# Mutations in a minibinder against a bacterial MarR-family regulator

The surface covered by the binder lay mainly on two helical stretches of the target, a putative bacterial transcriptional regulator of the MarR family, and extended onto the loop preceding each. It mixed aromatic and aliphatic side chains with polar ones, including several glutamates. The binder was a helical miniprotein of 75 residues.

Target sequence: MHAPAHPGEFITETYLEELGLSGRQLAAALGVAPSTVSRLLRGDSGVTGEMAVRLSAALGTSPELWMNMQKNYDLWEASQRVDVTQVHALWRAPGAEGSPDSPDSRITGGAS

Starting binder sequence: SRAIRELLRLLDDAVARGDRETRERFVRAIEENAERYGLDPEDFTAEDLERVRRSGDPTDALVLLLRPFIRLRRR

This is the structural model for those sequences.
């Protein structure tokens, strides 16, 4: 399974590579410095709410596209670092025992 | 590139609307037109597609959208 895309990778692969937009054109359209775009495209920065609004206005998308993409990347990245076996549940979700939605082996299989 | 704009529009609709019908339309477009979009059907699994249909998180489909471009560009 591949990681979710970082927003900068998505912009590079689609708008820059496939649709022919340059990083300078993007920076001008966004009203930001070229270095701001460079950091985003390299993955050195993420998409903030302000950047999501700028991207949506410049590229004709919803701002949710960018925020969801960033959210998914951040959650995936955190899931690779955080060991939830050390986290204490404060209550049990309904149907937690024997739930058909229980994770397959991702939580329990990682205990070795 | 016209095919990529089509996929981007379908993806944005799925994200903005957040409903099952729009997600299913996006997944079906991938399944039926993979070669036209430049996608290799070997690059995504039935589990990936099912996760997009079920999860309510259409950005999981970004993995499907990006895999062939990443591979094609790494030649």

All structures and changes in binding were computed, not measured in the laboratory. Each candidate was built on, and compared with, the best design up to that point, called the reference. Residues belong to the binder unless assigned to the target.

## p.Asp13Glu, p.Val15Leu and p.Val63Ile

The first candidate combined p.Asp13Glu and p.Val15Leu in helix 1 with p.Val63Ile in helix 4. The starting design had no reliable placement on the target, so the original contacts were unknown. These mutations yielded a looser predicted binder and were dropped. Each added a carbon while preserving side-chain character, but the placement remained uncertain and offered no explanation.

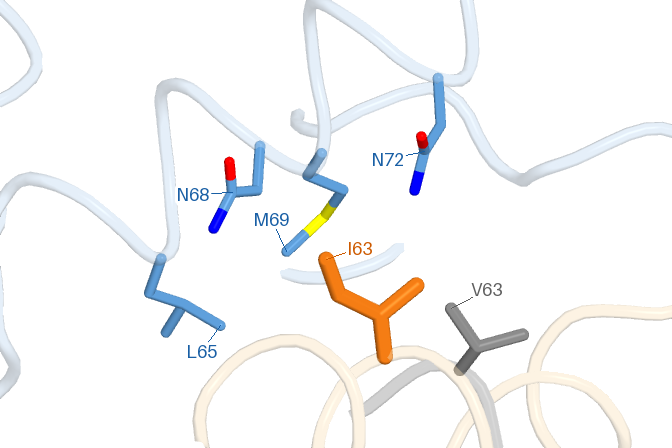
The p.Val63Ile site, with the old binder overlaid on the candidate, showing the old side chain in gray, the new in orange and target Leu65, Asn68, Met69 and Asn72 in blue. Throughout, dashed lines are the polar contacts of just the one model drawn; the discussion ignores those that don't recur across predictions.

## p.Leu65Phe

The mutation p.Leu65Phe replaced a helix 4 leucine whose contacts were likewise undefined. This variant was predicted to be a stronger binder and became the reference. The binder now took a defined position, with Phe65 against target Phe10. The larger ring probably offered that aromatic residue a better nonpolar partner than leucine had.

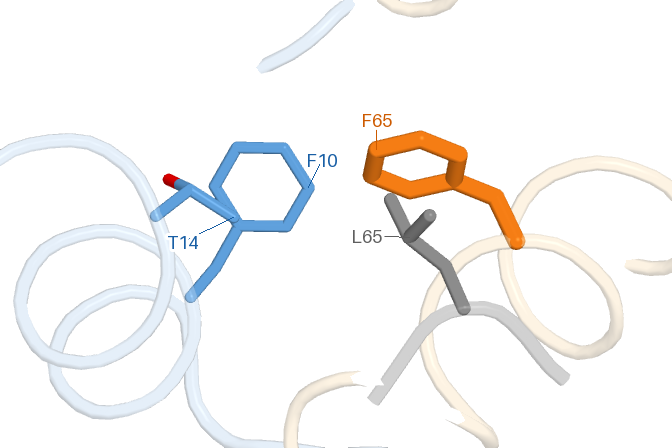
The p.Leu65Phe site with target Phe10 and Thr14.

## p.Arg67Ile

Also in helix 4, p.Arg67Ile replaced an arginine that had no consistent partner on the target. In the prediction, it strongly disfavored complex formation, and Arg67 was retained. The candidate could not be placed reliably. No specific lost contact explained this, although a long, positive side chain may suit a glutamate-rich surface better than a branched hydrocarbon.

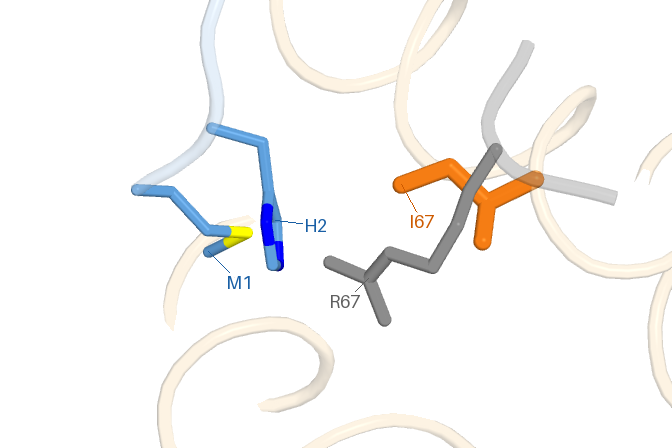
The p.Arg67Ile variant overlaid on the reference pose, with target Met1 and His2.

## p.Ile4Leu, p.Leu8Ile and p.Ala16Val

Helix 1 received p.Ile4Leu, p.Leu8Ile and p.Ala16Val. Ile4 had made no persistent contact, Leu8 had rested on target Phe10, and Ala16 had grazed target Ser62 and Glu64. The computed estimate was that the set strengthened binding, and all three were carried forward.

Leu4 reached target Thr14 and Glu18, while Ile8 covered target Phe10, Thr14 and Tyr15. Val16 only brushed target Ser62. The Ser1 backbone gained a hydrogen bond to target Glu18, and Arg5 left target Leu19. Leucine and isoleucine differ in branching but not size, so a better shape fit was a plausible cause, although no single mutation could be credited.

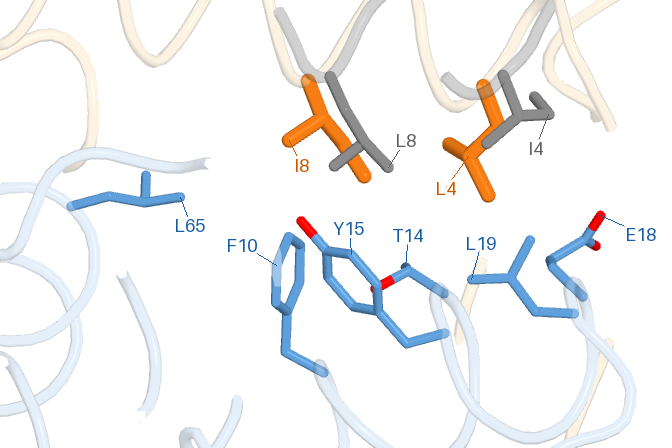
The p.Ile4Leu and p.Leu8Ile sites with target Phe10, Thr14, Tyr15, Glu18 and Leu19.

## p.Leu64Gln and p.Arg73Ala

This candidate paired p.Leu64Gln with p.Arg73Ala, both in helix 4. Leu64 had lacked a regular contact, whereas Arg73 had lain against target Glu13 and formed a salt bridge with target Glu18. When introduced together, the mutations improved predicted binding, and the candidate became the reference.

Gln64 lightly touched target Ala3, Pro4 and Ala5, and Ala73 just reached target Glu18. The binder shifted, bringing Leu4 and Arg5 onto target Leu19 and letting Thr59 hydrogen-bond to target Asn68. The Ser1 hydrogen bond was lost, as was the packing of Ile8 on target Phe10 and Leu11 on target Leu65. The benefit may have come from the new seating more than from either new side chain's own contacts.

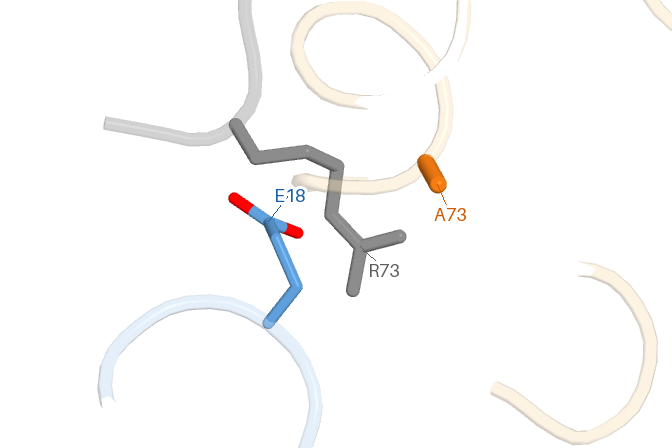
The p.Arg73Ala site and target Glu18, with the old binder overlaid on the new pose.

## p.Arg5Asn and p.Val15Tyr

In helix 1, p.Arg5Asn altered a residue lying on target Leu19, and p.Val15Tyr one lying on target Glu64 and Leu65. Predicted binding after these mutations was much weaker, and neither was kept. No dependable arrangement of the complex remained. Tyrosine may have been too bulky for the valine's space, or asparagine too short to reach target Leu19.

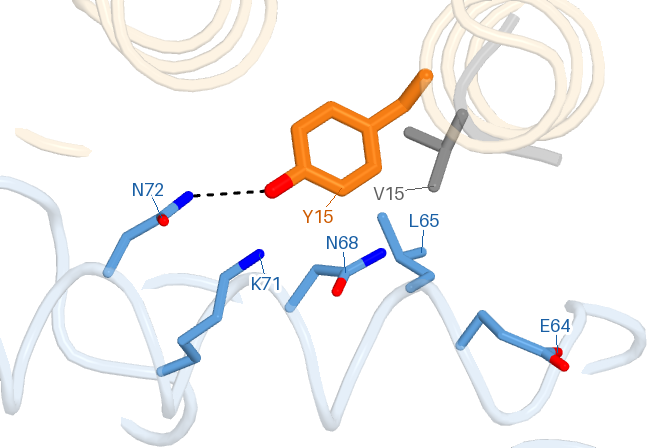
The p.Val15Tyr site with target Glu64, Leu65, Asn68, Lys71 and Asn72.

## p.Ile70Lys and p.Ala73Asn

The mutations p.Ile70Lys and p.Ala73Asn fell late in helix 4, where Ile70 had packed against target Glu13, Thr14 and Glu18, and Ala73 had skimmed the last of these. They yielded a looser predicted binder, and the reference stood.

Lys70 formed a salt bridge with target Glu18, while Asn73 found no lasting partner. Ser1 and Gln64 gained hydrogen bonds to target Glu18 and Ala3, respectively, and Arg67 met target Ala5. However, Leu4 lost target Thr14, and both Leu4 and Arg5 lost target Leu19. The added polar contacts apparently did not repay the lost packing.

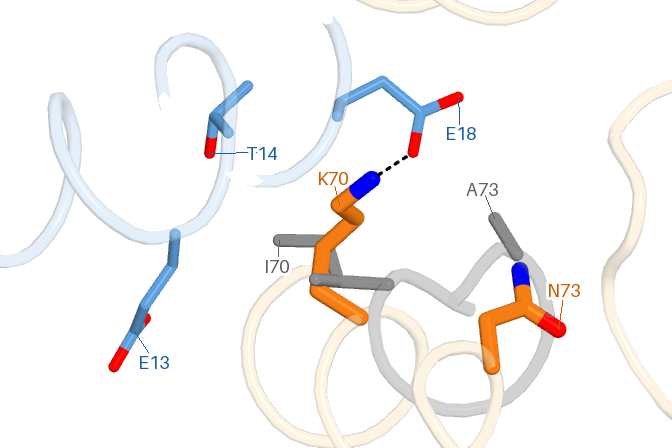
The p.Ile70Lys and p.Ala73Asn sites with target Glu13, Thr14 and Glu18.

## p.Leu66Ala and p.Ile70Ser

In helix 4, p.Leu66Ala shortened a side chain touching target Phe10, and p.Ile70Ser one touching target Glu13, Thr14 and Glu18. The variant was modelled as a far weaker binder than the reference and was discarded.

Ala66 still met target Phe10, and Ser70 hydrogen-bonded to the backbone of target Glu13. Leu11, Thr59 and Asp60 gained packing on target Leu65, Met69 and Asn72, respectively. Leu4 and Arg5 again left target Leu19, and Asp60 lost its hydrogen bond to the backbone of target Ala5. The smaller side chains probably buried less nonpolar surface.

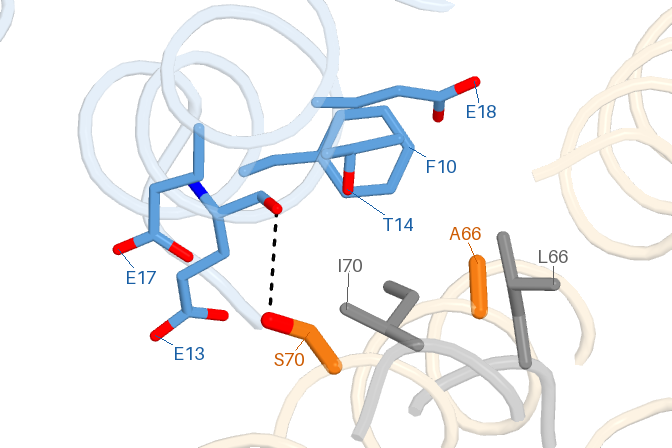
The p.Leu66Ala and p.Ile70Ser sites with target Phe10, Glu13, Thr14, Glu17 and Glu18.

## p.Arg5Val, p.Asp57Asn and p.Arg74Phe

This candidate carried p.Arg5Val in helix 1, p.Asp57Asn in the loop before helix 4, and p.Arg74Phe near the C-terminus. Arg5 had contacted target Leu19, and Arg74 had made a backbone hydrogen bond to target Glu18. Asp57 had packed against and hydrogen-bonded to target Asn68 while forming a salt bridge with target Lys71. The combination was predicted to disfavor complex formation and was not adopted.

Val5 preserved its contact, Phe74 had no stable one, and Asn57 exchanged its partners for a hydrogen bond to target Asn72. Leu11, Gln64 and Arg67 gained contacts, but Asp60 lost its bond to target Ala5. Removing the charge opposite target Lys71 was one possible cause.

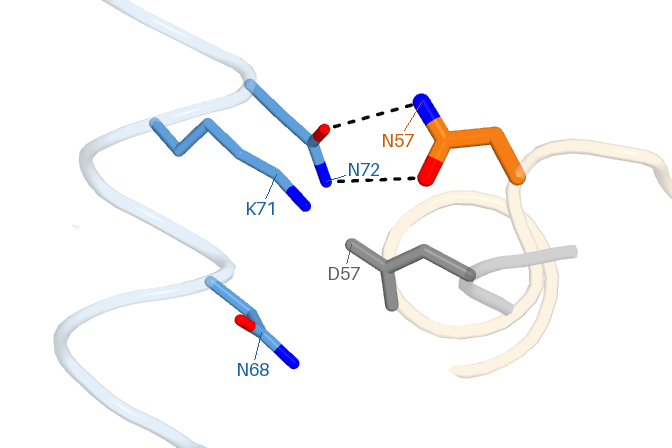
The p.Asp57Asn site with target Asn68, Lys71 and Asn72.

## p.Ile8Glu, p.Val63Lys and p.Arg74Lys

Next, p.Ile8Glu in helix 1 accompanied p.Val63Lys and p.Arg74Lys in helix 4. Ile8 had rested on target Thr14 and Tyr15, Val63 on target Phe10 and Met69, and the Arg74 backbone had bonded to target Glu18. The estimate was that the set greatly weakened binding, so it was rejected. The binder no longer had a well-defined position. Charges at positions 8 and 63 would have to shed water to lie against largely nonpolar partners, which seemed a likelier cause than the conservative change at 74.

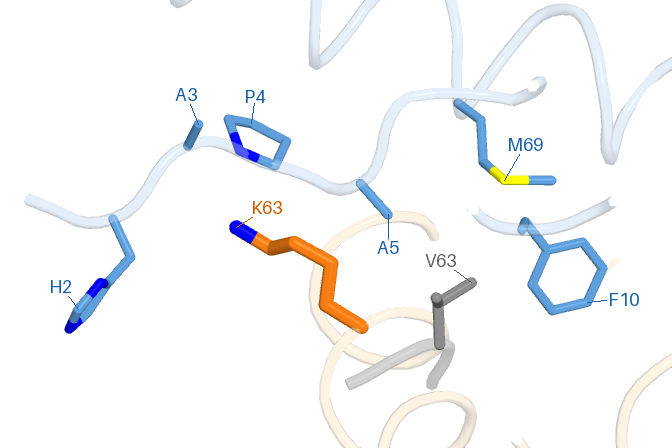
The p.Val63Lys site overlaid on the reference pose, with target Pro4, Ala5, Phe10 and Met69 among the surrounding residues.

## p.Asp12Ser

The mutation p.Asp12Ser changed a helix 1 residue that had packed against target Thr61 and Ser62, hydrogen-bonding to both the backbone and side chain of the latter. When introduced alone, it severely impaired predicted binding, and Asp12 stayed. The resulting placement was too uncertain to assign contacts. A carboxylate can accept several hydrogen bonds at once, and the shorter, neutral serine probably could not anchor this target loop in the same way.

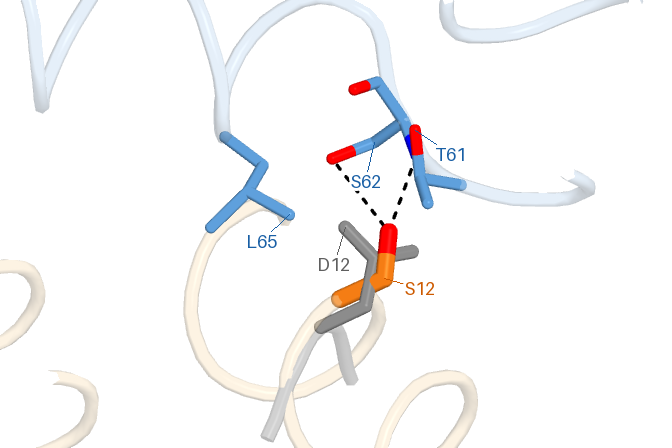
The p.Asp12Ser site with target Thr61, Ser62 and Leu65.

## p.Pro68Ser

Within helix 4, p.Pro68Ser replaced a proline with no sustained target contact. Computed binding after this mutation was much stronger, and the candidate became the reference.

Ser68 did not engage the target either. Thr59 gained packing on target Met69, while Ile8 lost target Thr14 and Ile70 lost target Glu13 and Thr14. Proline lacks the amide hydrogen needed for helical hydrogen bonding, so its removal may have let helix 4 adopt a more regular shape that fitted the target better.

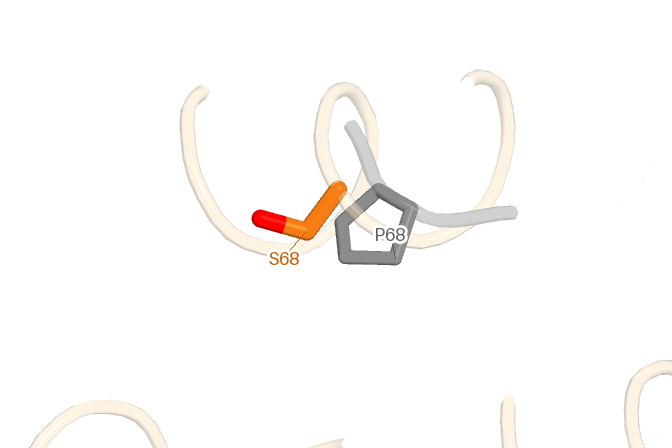
The p.Pro68Ser site, with no target residue near enough to be drawn.

## p.Pro41Val and p.Val52Leu

A loop mutation, p.Pro41Val, was combined with p.Val52Leu in helix 3. Neither original residue had consistently touched the target. The pair yielded a looser predicted binder and was set aside. The new residues also stayed off the interface, but Thr59 lost target Met69, suggesting an indirect effect through the binder's fold.

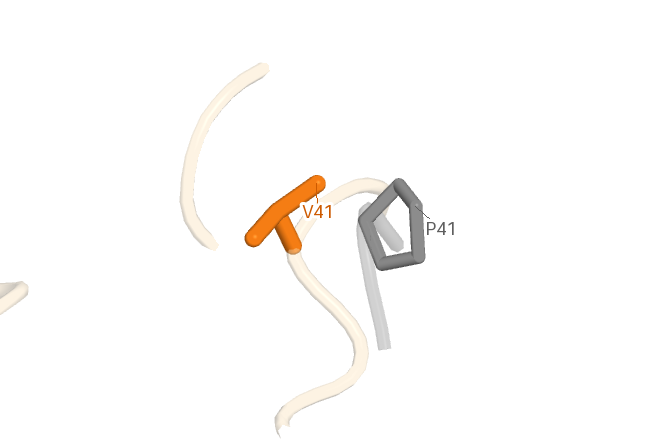
The p.Pro41Val site, with no target residue in range.

## p.Thr45Val and p.Val52Leu

Here p.Val52Leu was paired with p.Thr45Val, at another loop position lacking a regular target partner. The variant was predicted to bind more weakly than the reference and was not kept. Neither new side chain engaged the target, and Thr59 again parted from target Met69. The shared leucine was a possible cause, though losing the threonine hydroxyl could also have disturbed the loop.

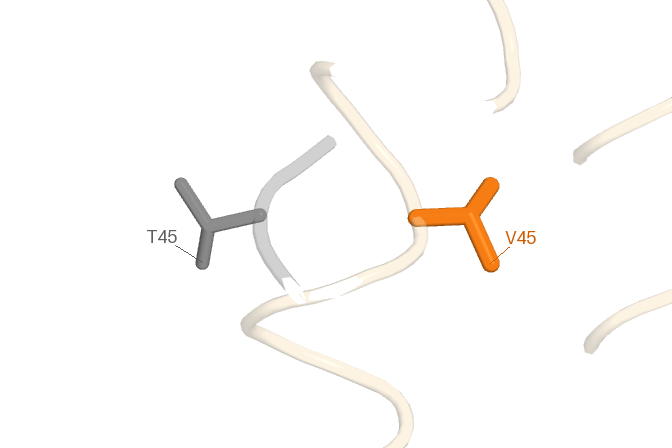
The p.Thr45Val site, with the old binder overlaid on the new pose and no target residue nearby.

## p.Arg23Ala and p.Asp48Ala

The mutations p.Arg23Ala in helix 2 and p.Asp48Ala in helix 3 replaced charged residues that had no persistent contact with the target. They were predicted to disfavor complex formation strongly, and the reference was unchanged. The candidate had no trustworthy placement. Interface contacts did not explain the result; one or both residues may have helped stabilize the binder itself.

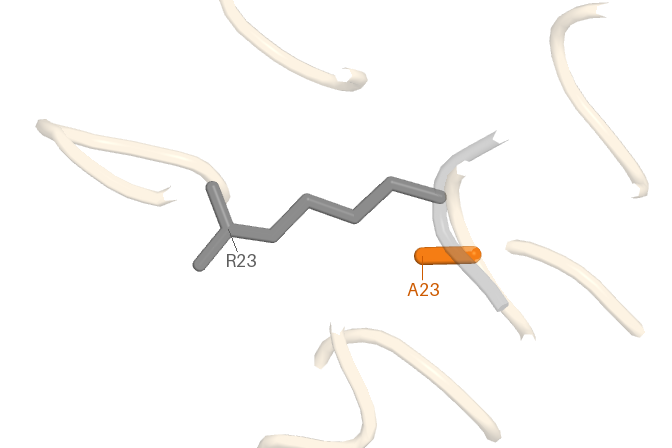
The p.Arg23Ala site overlaid on the reference pose, with no target residue in range.

## p.Glu21Ala and p.Val52Leu

This candidate joined p.Glu21Ala in helix 2 to p.Val52Leu in helix 3, both at positions without stable target contacts. The estimate was that they weakened binding, and they were dropped. Ala21 and Leu52 gained no partners, and the packing of Thr59 on target Met69 disappeared once more, presumably indirectly.

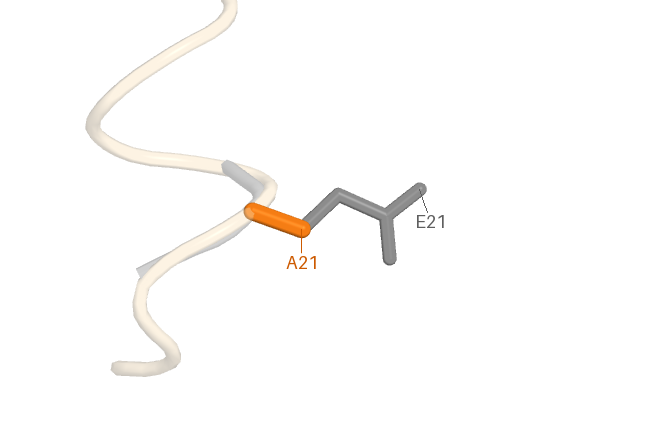
The p.Glu21Ala site, with no target residue close enough to appear.

## p.Arg51Gln and p.Val52Leu

The adjacent mutations p.Arg51Gln and p.Val52Leu changed helix 3 residues that had not engaged the target. When introduced, they impaired predicted binding and were not retained. Both positions remained outside the interface. Asp57 gained a hydrogen bond to target Asn72, and Thr59 lost target Met69.

Every candidate containing Leu52 lost that packing and fared worse, suggesting that the larger side chain displaced the start of helix 4, although p.Val52Leu was never tested alone.

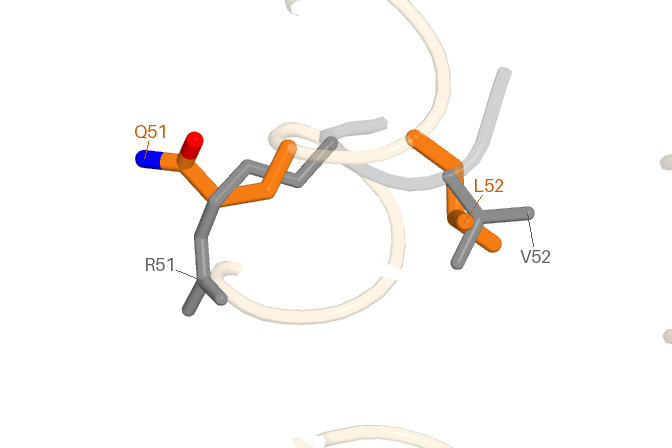
The p.Arg51Gln and p.Val52Leu sites, with no target residue nearby.

## The resulting design and the target's preferences

The best design carried p.Ile4Leu, p.Leu8Ile, p.Ala16Val, p.Leu64Gln, p.Leu65Phe, p.Pro68Ser and p.Arg73Ala. It was predicted to bind far better than the starting design, through a confidently modelled interface.

Final binder sequence: SRALRELIRLLDDAVVRGDRETRERFVRAIEENAERYGLDPEDFTAEDLERVRRSGDPTDALVQFLRSFIRLARR

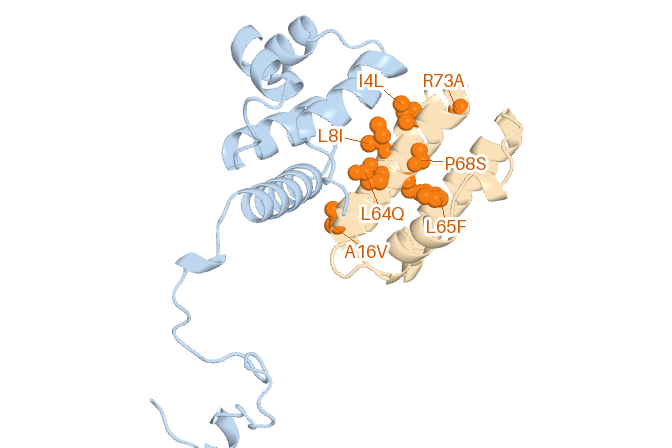
The whole final complex, with the target in pale blue, the binder in pale orange and side chains differing from the start as orange spheres.

The predictions favored a binder that presented nonpolar side chains from helices 1 and 4. Leu4 lay on target Thr14, Glu18 and Leu19, Ile8 on target Tyr15, and Val15 on target Glu64 and Leu65. Val63 and Leu66 shared target Phe10, Val63 also reached target Met69, and Ile70 met target Glu18. Phenylalanine at 65 helped when introduced, although it was not among the final contacts.

Around this core, the predictions favored matched polar groups. Aspartate at 12, bonded to target Ser62, had the most direct support. Asp57 paired with target Lys71, Thr59 bonded to target Asn68, and Asp60 to the backbone of target Ala5. Arginines faced the acidic helix: Arg67 paired with target Glu9 and Glu13, Arg71 with target Glu13, and Arg74 with target Glu17 and Glu18.

Single mutations argued against serine at 12, isoleucine at 67 and proline at 68. With less certainty, because the mutations came in groups, the predictions also favored avoiding charged or small side chains at the nonpolar contacts, extra bulk at 15 and 52, and the joint removal of Arg23 and Asp48.